The starting design was a 68-residue minibinder whose second and third helices lay against a mostly loop-built surface of the CBM6 domain of endo-1,4-beta-xylanase A from Thermoclostridium stercorarium. All structures and outcomes here were computed, and none was measured.

Target sequence: SIIEAEEYNSTNSSTLQVIGTPNNGRGIGYIENGNTVTYSNIDFGSGATGFSATVATEVNTSIQIRSDSPTGTLLGTLYVSSTGSWNTYQTVSTNISKITGVHDIVLVFSGPVNVDNFIFS

Starting binder: QISEEELEGLSPEEKAKVEKKREIEHFVANLKQIAEELASGEASEQERKVLIDLIGYYEEKILAVLAQ

Here is the predicted structure of the unmutated complex.
Amino acid sequence: SIIEAEEYNSTNSSTLQVIGTPNNGRGIGYIENGNTVTYSNIDFGSGATGFSATVATEVNTSIQIRSDSPTGTLLGTLYVSSTGSWNTYQTVSTNISKITGVHDIVLVFSGPVNVDNFIFS
Amino acid sequence: QISEEELEGLSPEEKAKVEKKREIEHFVANLKQIAEELASGEASEQERKVLIDLIGYYEEKILAVLAQ
Repeated sequence: SIIEAEEYNSTNSSTLQVIGTPNNGRGIGYIENGNTVTYSNIDFGSGATGFSATVATEVNTSIQIRSDSPTGTLLGTLYVSSTGSWNTYQTVSTNISKITGVHDIVLVFSGPVNVDNFIFS
Repeated sequence: QISEEELEGLSPEEKAKVEKKREIEHFVANLKQIAEELASGEASEQERKVLIDLIGYYEEKILAVLAQ
């Protein structure tokens, strides 16, 4: 199911803020190189092999998906091309290594990107 | 090196100069982190391209601050 980006449990960022997104939504922004954001107790059940995020950015960037800690197992990397503006959201997807059961998930950011939500599939 | 108490005691013009310097130092720190990631040799070809694009982004942020 959809995970709201602003409903994170912890972050190492000193700049990250909850932001407004189109259609009266919310997300996260003001993200910088090396920032990490943790979502705890995600139940993958019998398994997920995909990751999609709805994002906006004016720069090419990437998001690593790691299990359990900021240096944990790298499940995959989402490469995000510029969407042309900080307010033009597109959904981008990647395959990830299969993950089952209950885990914390840490997103590790290479640079600026606004994130509305994401989903494991 | 200036404390938050010393900062609040400055004129608006002097405070703006300190804040500008802090902002530049912040973006320079981001550039240093990216350079270290590239120098490590651990990034994939695709990640290297992303990191190079991000150097350009942070450079533009610095130049914008300097133009104020």

Helix 2 met the target's Glu32 and Asn33. Helix 3 ran from the target's Tyr79 across its Val59 to Ser62 stretch and its Ser110 to Pro112 loop. Each candidate was compared with its parent, the best design so far.

The first candidate combined D53N and L54D in helix 3. Asp53 had hydrogen-bonded to target Asn60, and Leu54 had rested on target Val59, Ser110 and Gly111. This was a far poorer predicted binder, with no reliable placement on the target. Burying a charge at position 54 may have been costly, but the two mutations were not separated.

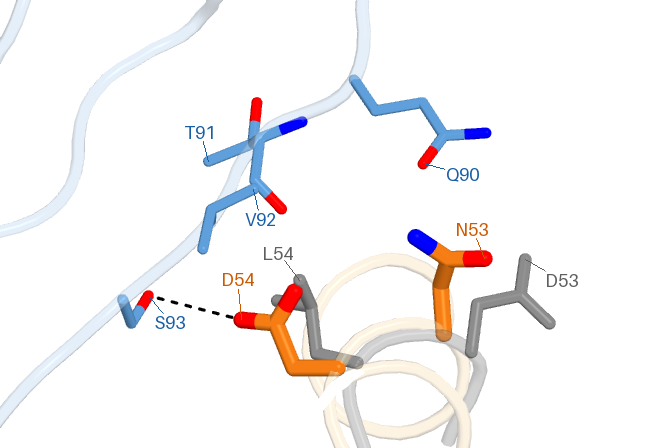
L54D and D53N near target Gln90, Thr91, Val92 and Ser93, with the old binder overlaid on the new pose, old side chains gray, new ones orange and target residues blue. Dashes in these pictures mark polar contacts in a single prediction; only those that persist from model to model count as bonds in the text.

Q46Y replaced a helix 3 glutamine that lay against target Tyr79. Predicted binding was much poorer, and the pose became uncertain. A rigid ring probably fitted badly where a flexible side chain had been.

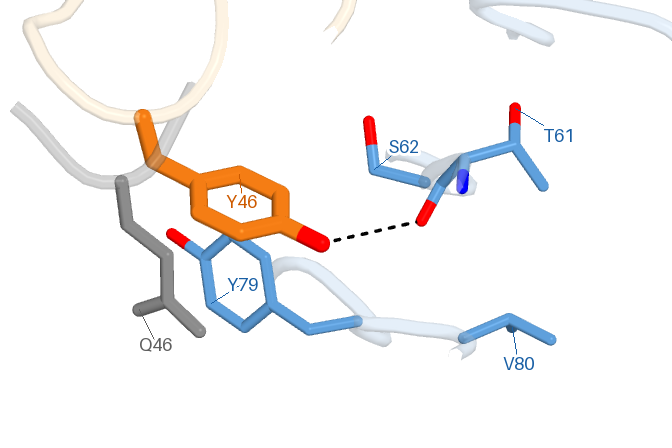
Q46Y with target Thr61, Ser62, Tyr79 and Val80.

L54A trimmed the leucine that covered target Val59, Ser110 and Gly111. The candidate was about as good a predicted binder as the parent and was not kept. Ala54 only grazed Val59 and Ser110, while binder Val50 traded target Tyr79 for Asn60. The leucine's bulk was apparently dispensable.

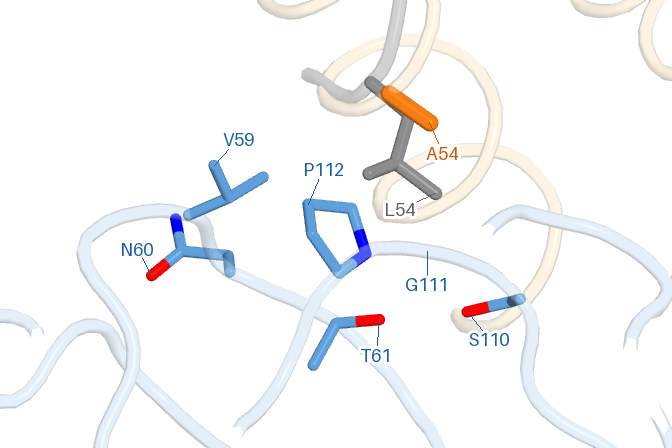
L54A with target Val59 to Thr61 and Ser110 to Pro112.

Q33T in helix 2 came with Y58G in helix 3. Both old residues had hydrogen-bonded to the backbone of target Asn33, and Gln33 also to its side chain. The pair made a far poorer predicted binder that could not be placed with confidence. The smaller residues presumably could not reach Asn33, and glycine may also have loosened the helix.

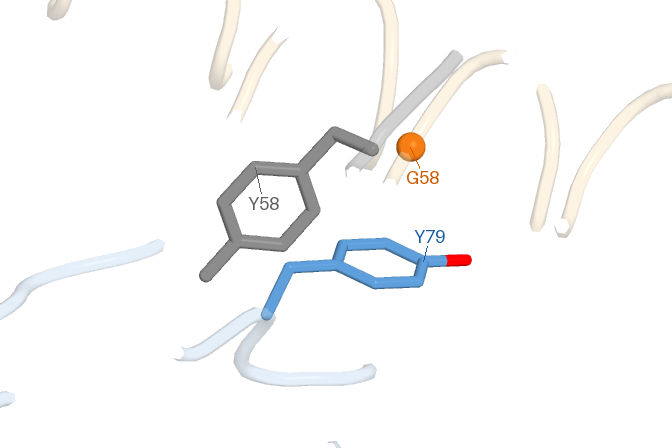
Y58G near target Tyr79, with the old binder overlaid on the new pose.

D53L put a hydrocarbon side chain where the aspartate had bonded to target Asn60. The result was a much poorer predicted binder without a dependable pose. Leucine's side chain cannot form hydrogen bonds, which suggested that Asn60 needed a polar partner.

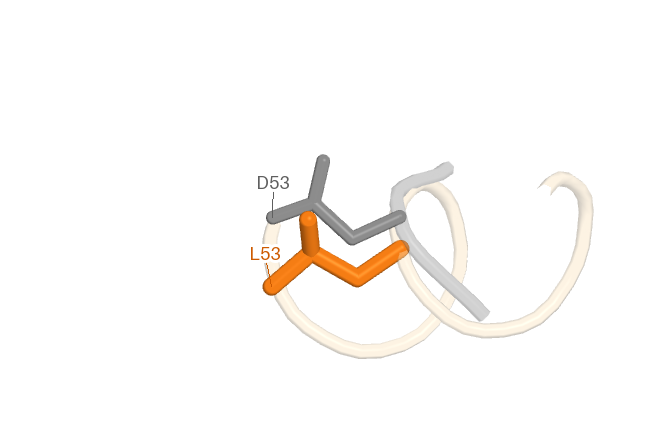
D53L, with the old binder overlaid on the new pose and no target residue near enough to draw.

D53S offered the same target Asn60 a small hydroxyl in place of the carboxylate. This candidate was a poorer predicted binder. Ser53 bonded to the Asn60 backbone, but binder Glu47 lost its bond to target Ser62, and His26 and Ile34 lost packing against target Glu32 and Asn33. New packing by binder Glu47 and Tyr58 seemingly did not compensate.

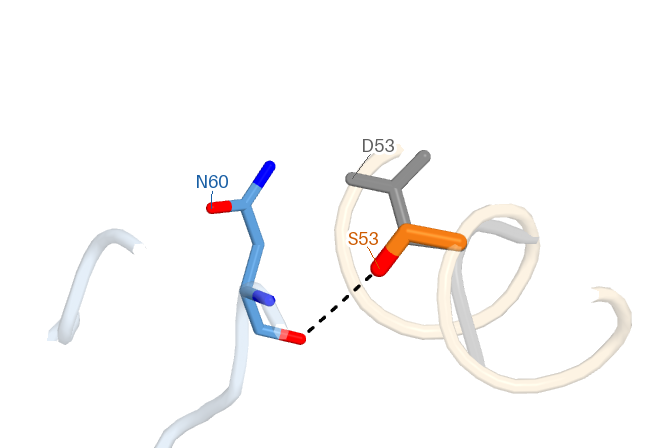
D53S with target Asn60.

I34Y enlarged a helix 2 residue that leaned on target Asn33. It too gave a poorer predicted binder. Tyr34 kept that contact and bonded to the backbone of target Ser110, and binder Asn30 and Glu47 found new hydrogen bonds. However, binder Gln33 lost its bond to the Asn33 backbone, Glu47 its bond to target Ser62, and His26 its packing on target Glu32. Accommodating the ring may have cost more than it returned.

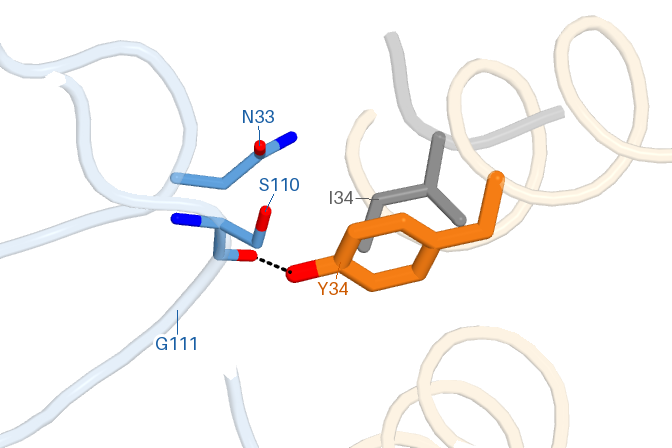
I34Y with target Asn33, Ser110 and Gly111.

H26K changed the helix 2 histidine that touched and hydrogen-bonded to target Glu32. A slightly better predicted binder resulted, and it became the parent. Lys26 merely brushed target Thr15, while binder Tyr58 gained a bond to Glu32 and packing on target Asn33, and binder Glu47 let go of Ser62. A positive charge near the acidic Glu32 may have helped, although this model showed no salt bridge.

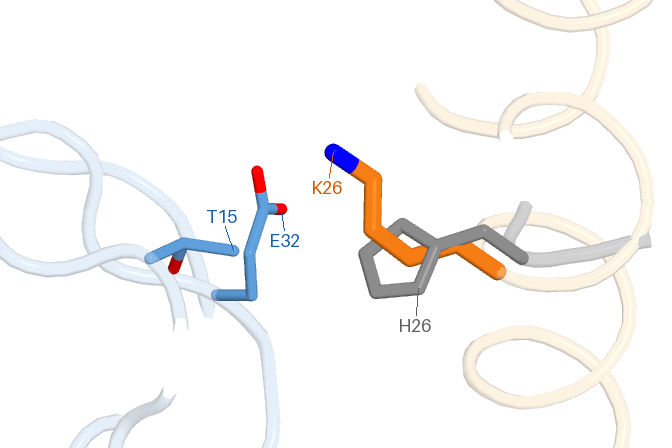
H26K with target Thr15 and Glu32.

F27Y in helix 2 and K49S in helix 3 altered two residues with no consistent target contact. Predicted binding was essentially unchanged, so the parent stayed. Neither new residue engaged the target, which probably explained the indifference, despite added contacts from binder Asn30 and Glu47.

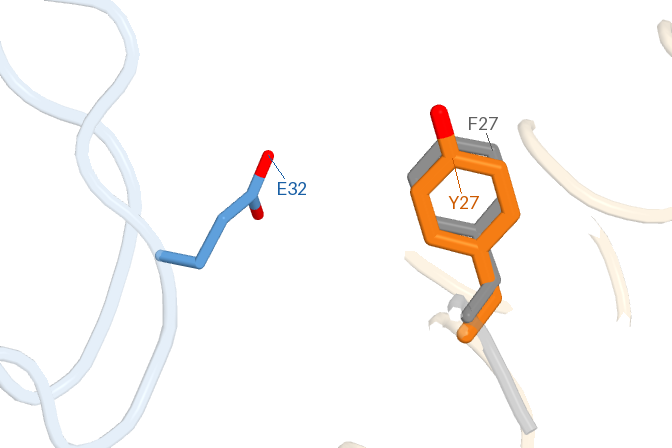
F27Y with target Glu32.

V50W and L54V were made together in helix 3, where Val50 had sat on target Thr61 and Tyr79, and Leu54 on target Ser110 and Gly111. They produced a far poorer predicted binder with no settled pose. Since alanine had been tolerated at position 54, crowding by tryptophan was a plausible cause, though valine's weak preference for helices could have contributed.

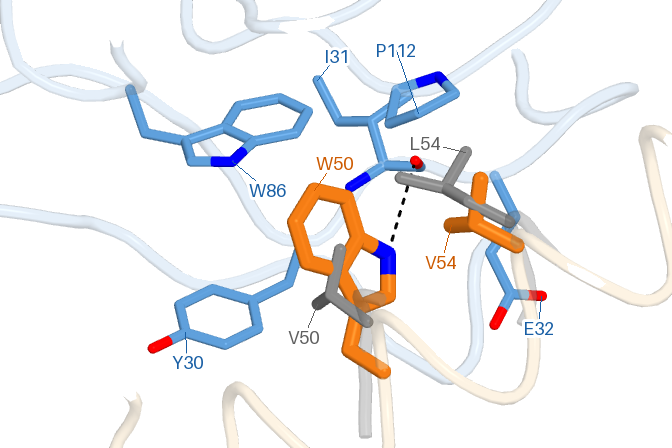
V50W and L54V near target Tyr30, Ile31, Glu32, Trp86 and Pro112, with the old binder overlaid on the new pose.

Next came Q33E with E60R. Binder Gln33 had bonded to the backbone and side chain of target Asn33, whereas Glu60 in helix 3 had no steady partner. The candidate was a poorer predicted binder. Glu33 only skimmed target Asn33 and Gly34, and Arg60 just reached target Val59. Glutamate lacks glutamine's hydrogen-bond donor, a likely but unisolated cause.

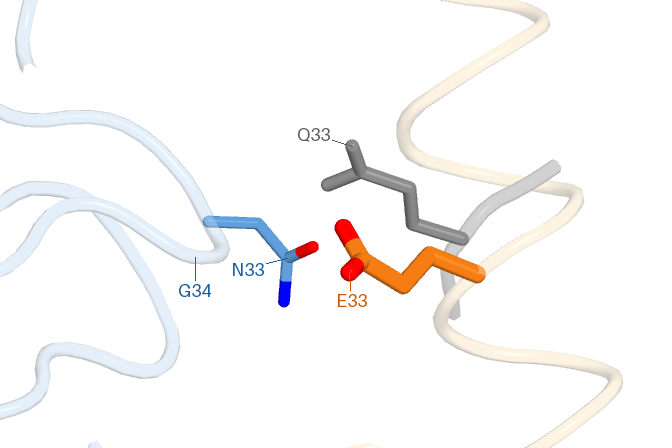
Q33E with target Asn33 and Gly34.

I34Y and D53S were then combined, replacing the isoleucine against target Asn33 and the aspartate bonded to target Asn60. This was a better predicted binder, and both mutations were carried forward. Tyr34 bonded to the backbone of target Ser110 and Ser53 to that of Asn60, while binder Asn30 and Glu47 gained bonds to target Asn33 and Tyr79. Each mutation alone had hurt the starting design. Perhaps the smaller serine let the binder settle around the larger tyrosine, but Lys26 was now present too and may have mattered.

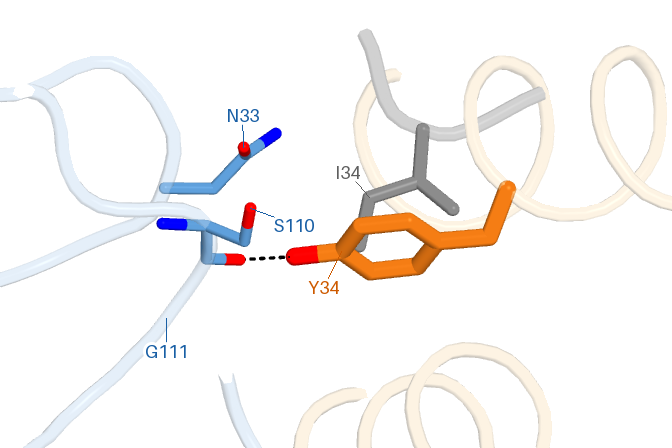
I34Y with target Asn33, Ser110 and Gly111.

S3T, in a binder loop, was paired with K61M in helix 3. Neither old residue had held a steady target contact. The candidate proved a far poorer predicted binder and lost its defined pose, a result the contacts did not explain.

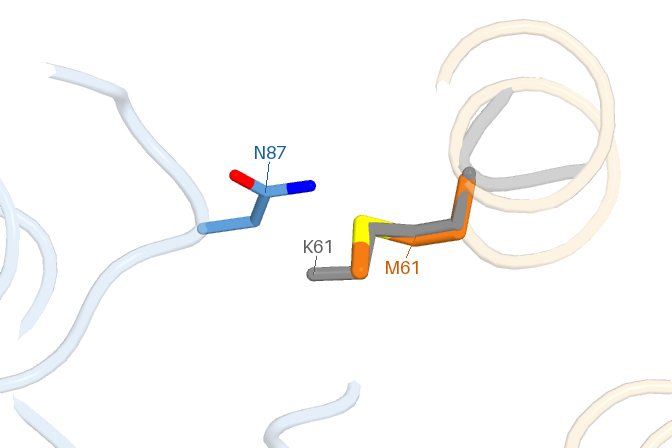
K61M near target Asn87, with the old binder overlaid on the new pose.

N30F and E60R replaced a helix 2 asparagine bonded to target Asn33 and the unengaged helix 3 glutamate. Together they made a better predicted binder, which became the parent. Phe30 lay across target Glu32 and Asn33, and Arg60 lightly touched target Val59. The ring's broader cover may have outweighed the lost hydrogen bond, though the arginine could have shared the credit.

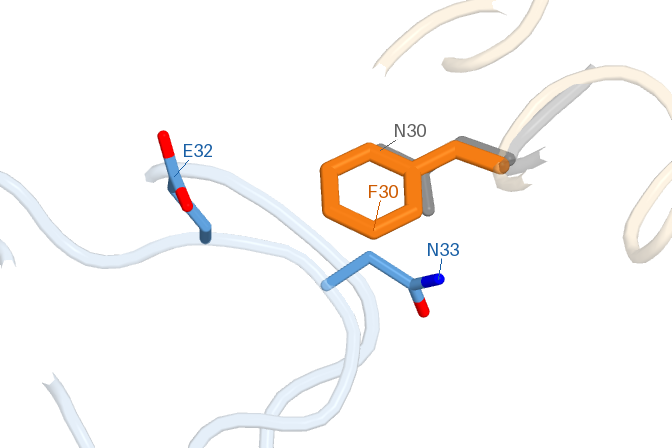
N30F with target Glu32 and Asn33.

F30E with Q46Y removed that ring from target Glu32 and Asn33 and changed the glutamine on target Tyr79. Predicted binding was far poorer, and the binder shifted. Glu30 bonded to target Asn33 and Ser110, and Tyr46 reached target Ser81 and Val92, but binder Gln33 and Tyr34 lost contacts with Asn33, and Lys26 lost a salt bridge it had by then formed with Glu32. Q46Y had already been damaging alone, so it may have contributed here.

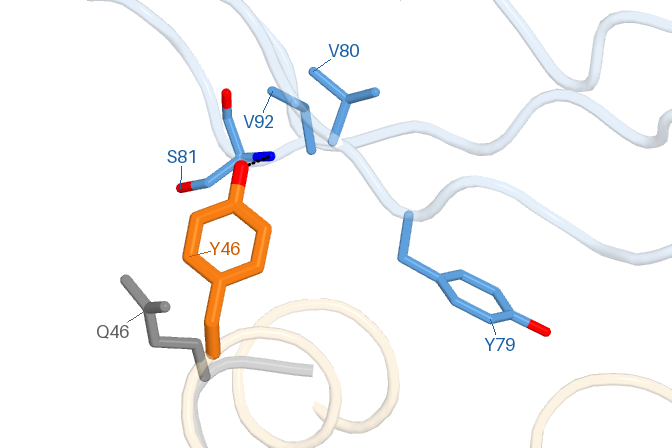
Q46Y with target Tyr79, Val80, Ser81 and Val92, the old binder overlaid on the new pose.

F30H and Y57L exchanged two aromatics: Phe30 on target Glu32 and Asn33, and helix 3's Tyr57 on target Val59 and Pro112. The outcome was a much poorer predicted binder whose position was uncertain. Aromatic rings often stack well on proline, so losing Tyr57 may have hurt, as may the smaller, more polar histidine.

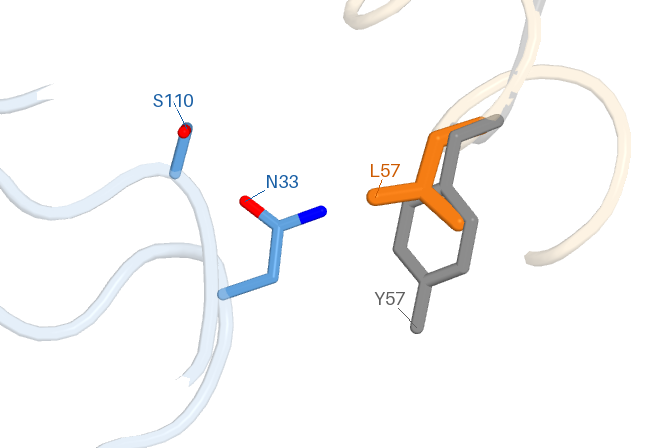
Y57L near target Asn33 and Ser110, with the old binder overlaid on the new pose.

E47I and V50N changed helix 3, where Glu47 had bonded to target Tyr79 and Val50 had rested on target Asn60 and Thr61. This was a far poorer predicted binder. Ile47 still touched Tyr79 but without the hydrogen bond, and Asn50 kept the valine's contacts while bonding to the Thr61 backbone. The lost bond or the cost of burying an amide might have mattered, though the contacts hardly accounted for so large a drop.

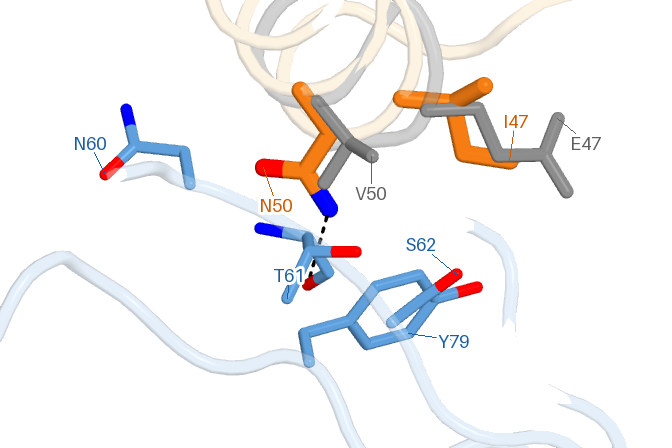
V50N and E47I with target Asn60, Thr61, Ser62 and Tyr79.

The best design overall carried H26K, N30F, I34Y, D53S and E60R. It was a far better predicted binder than the start, with a confidently modelled interface.

Final binder: QISEEELEGLSPEEKAKVEKKREIEKFVAFLKQYAEELASGEASEQERKVLISLIGYYERKILAVLAQ

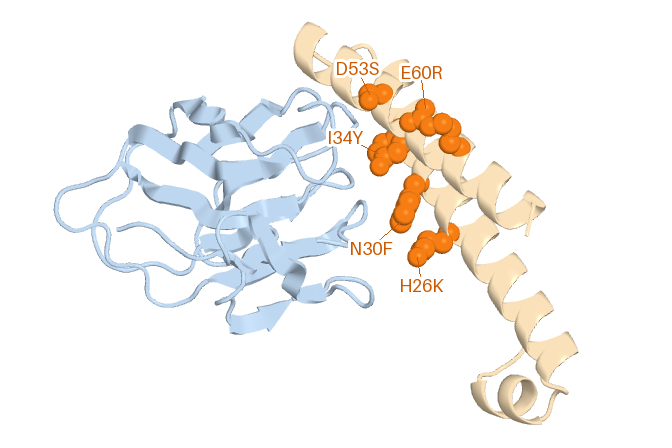
The final complex, with the target pale blue, the binder pale orange and side chains that differ from the start as orange spheres.

The predictions favored a binder that surrounded the target's Glu32 and Asn33: Lys26 for a salt bridge, Phe30 for cover, and Gln33 and Tyr58 for hydrogen bonds. Binder Tyr34 and a small polar Ser53 reached the backbones of target Ser110 and Asn60, but helped only when introduced together alongside Lys26. Along helix 3, the favored design kept Gln46 and Glu47 at target Tyr79, a compact Val50 at target Thr61, and an aromatic Tyr57 over target Val59 and Pro112. Position 54 did not need bulk, at least in the starting design.

The clearest things to avoid were tyrosine at binder position 46 and leucine at 53. Paired mutations also cast suspicion on acids at 30, 33 and 54, bulky or polar residues at 50, isoleucine at 47, and removal of the rings at 57 and 58.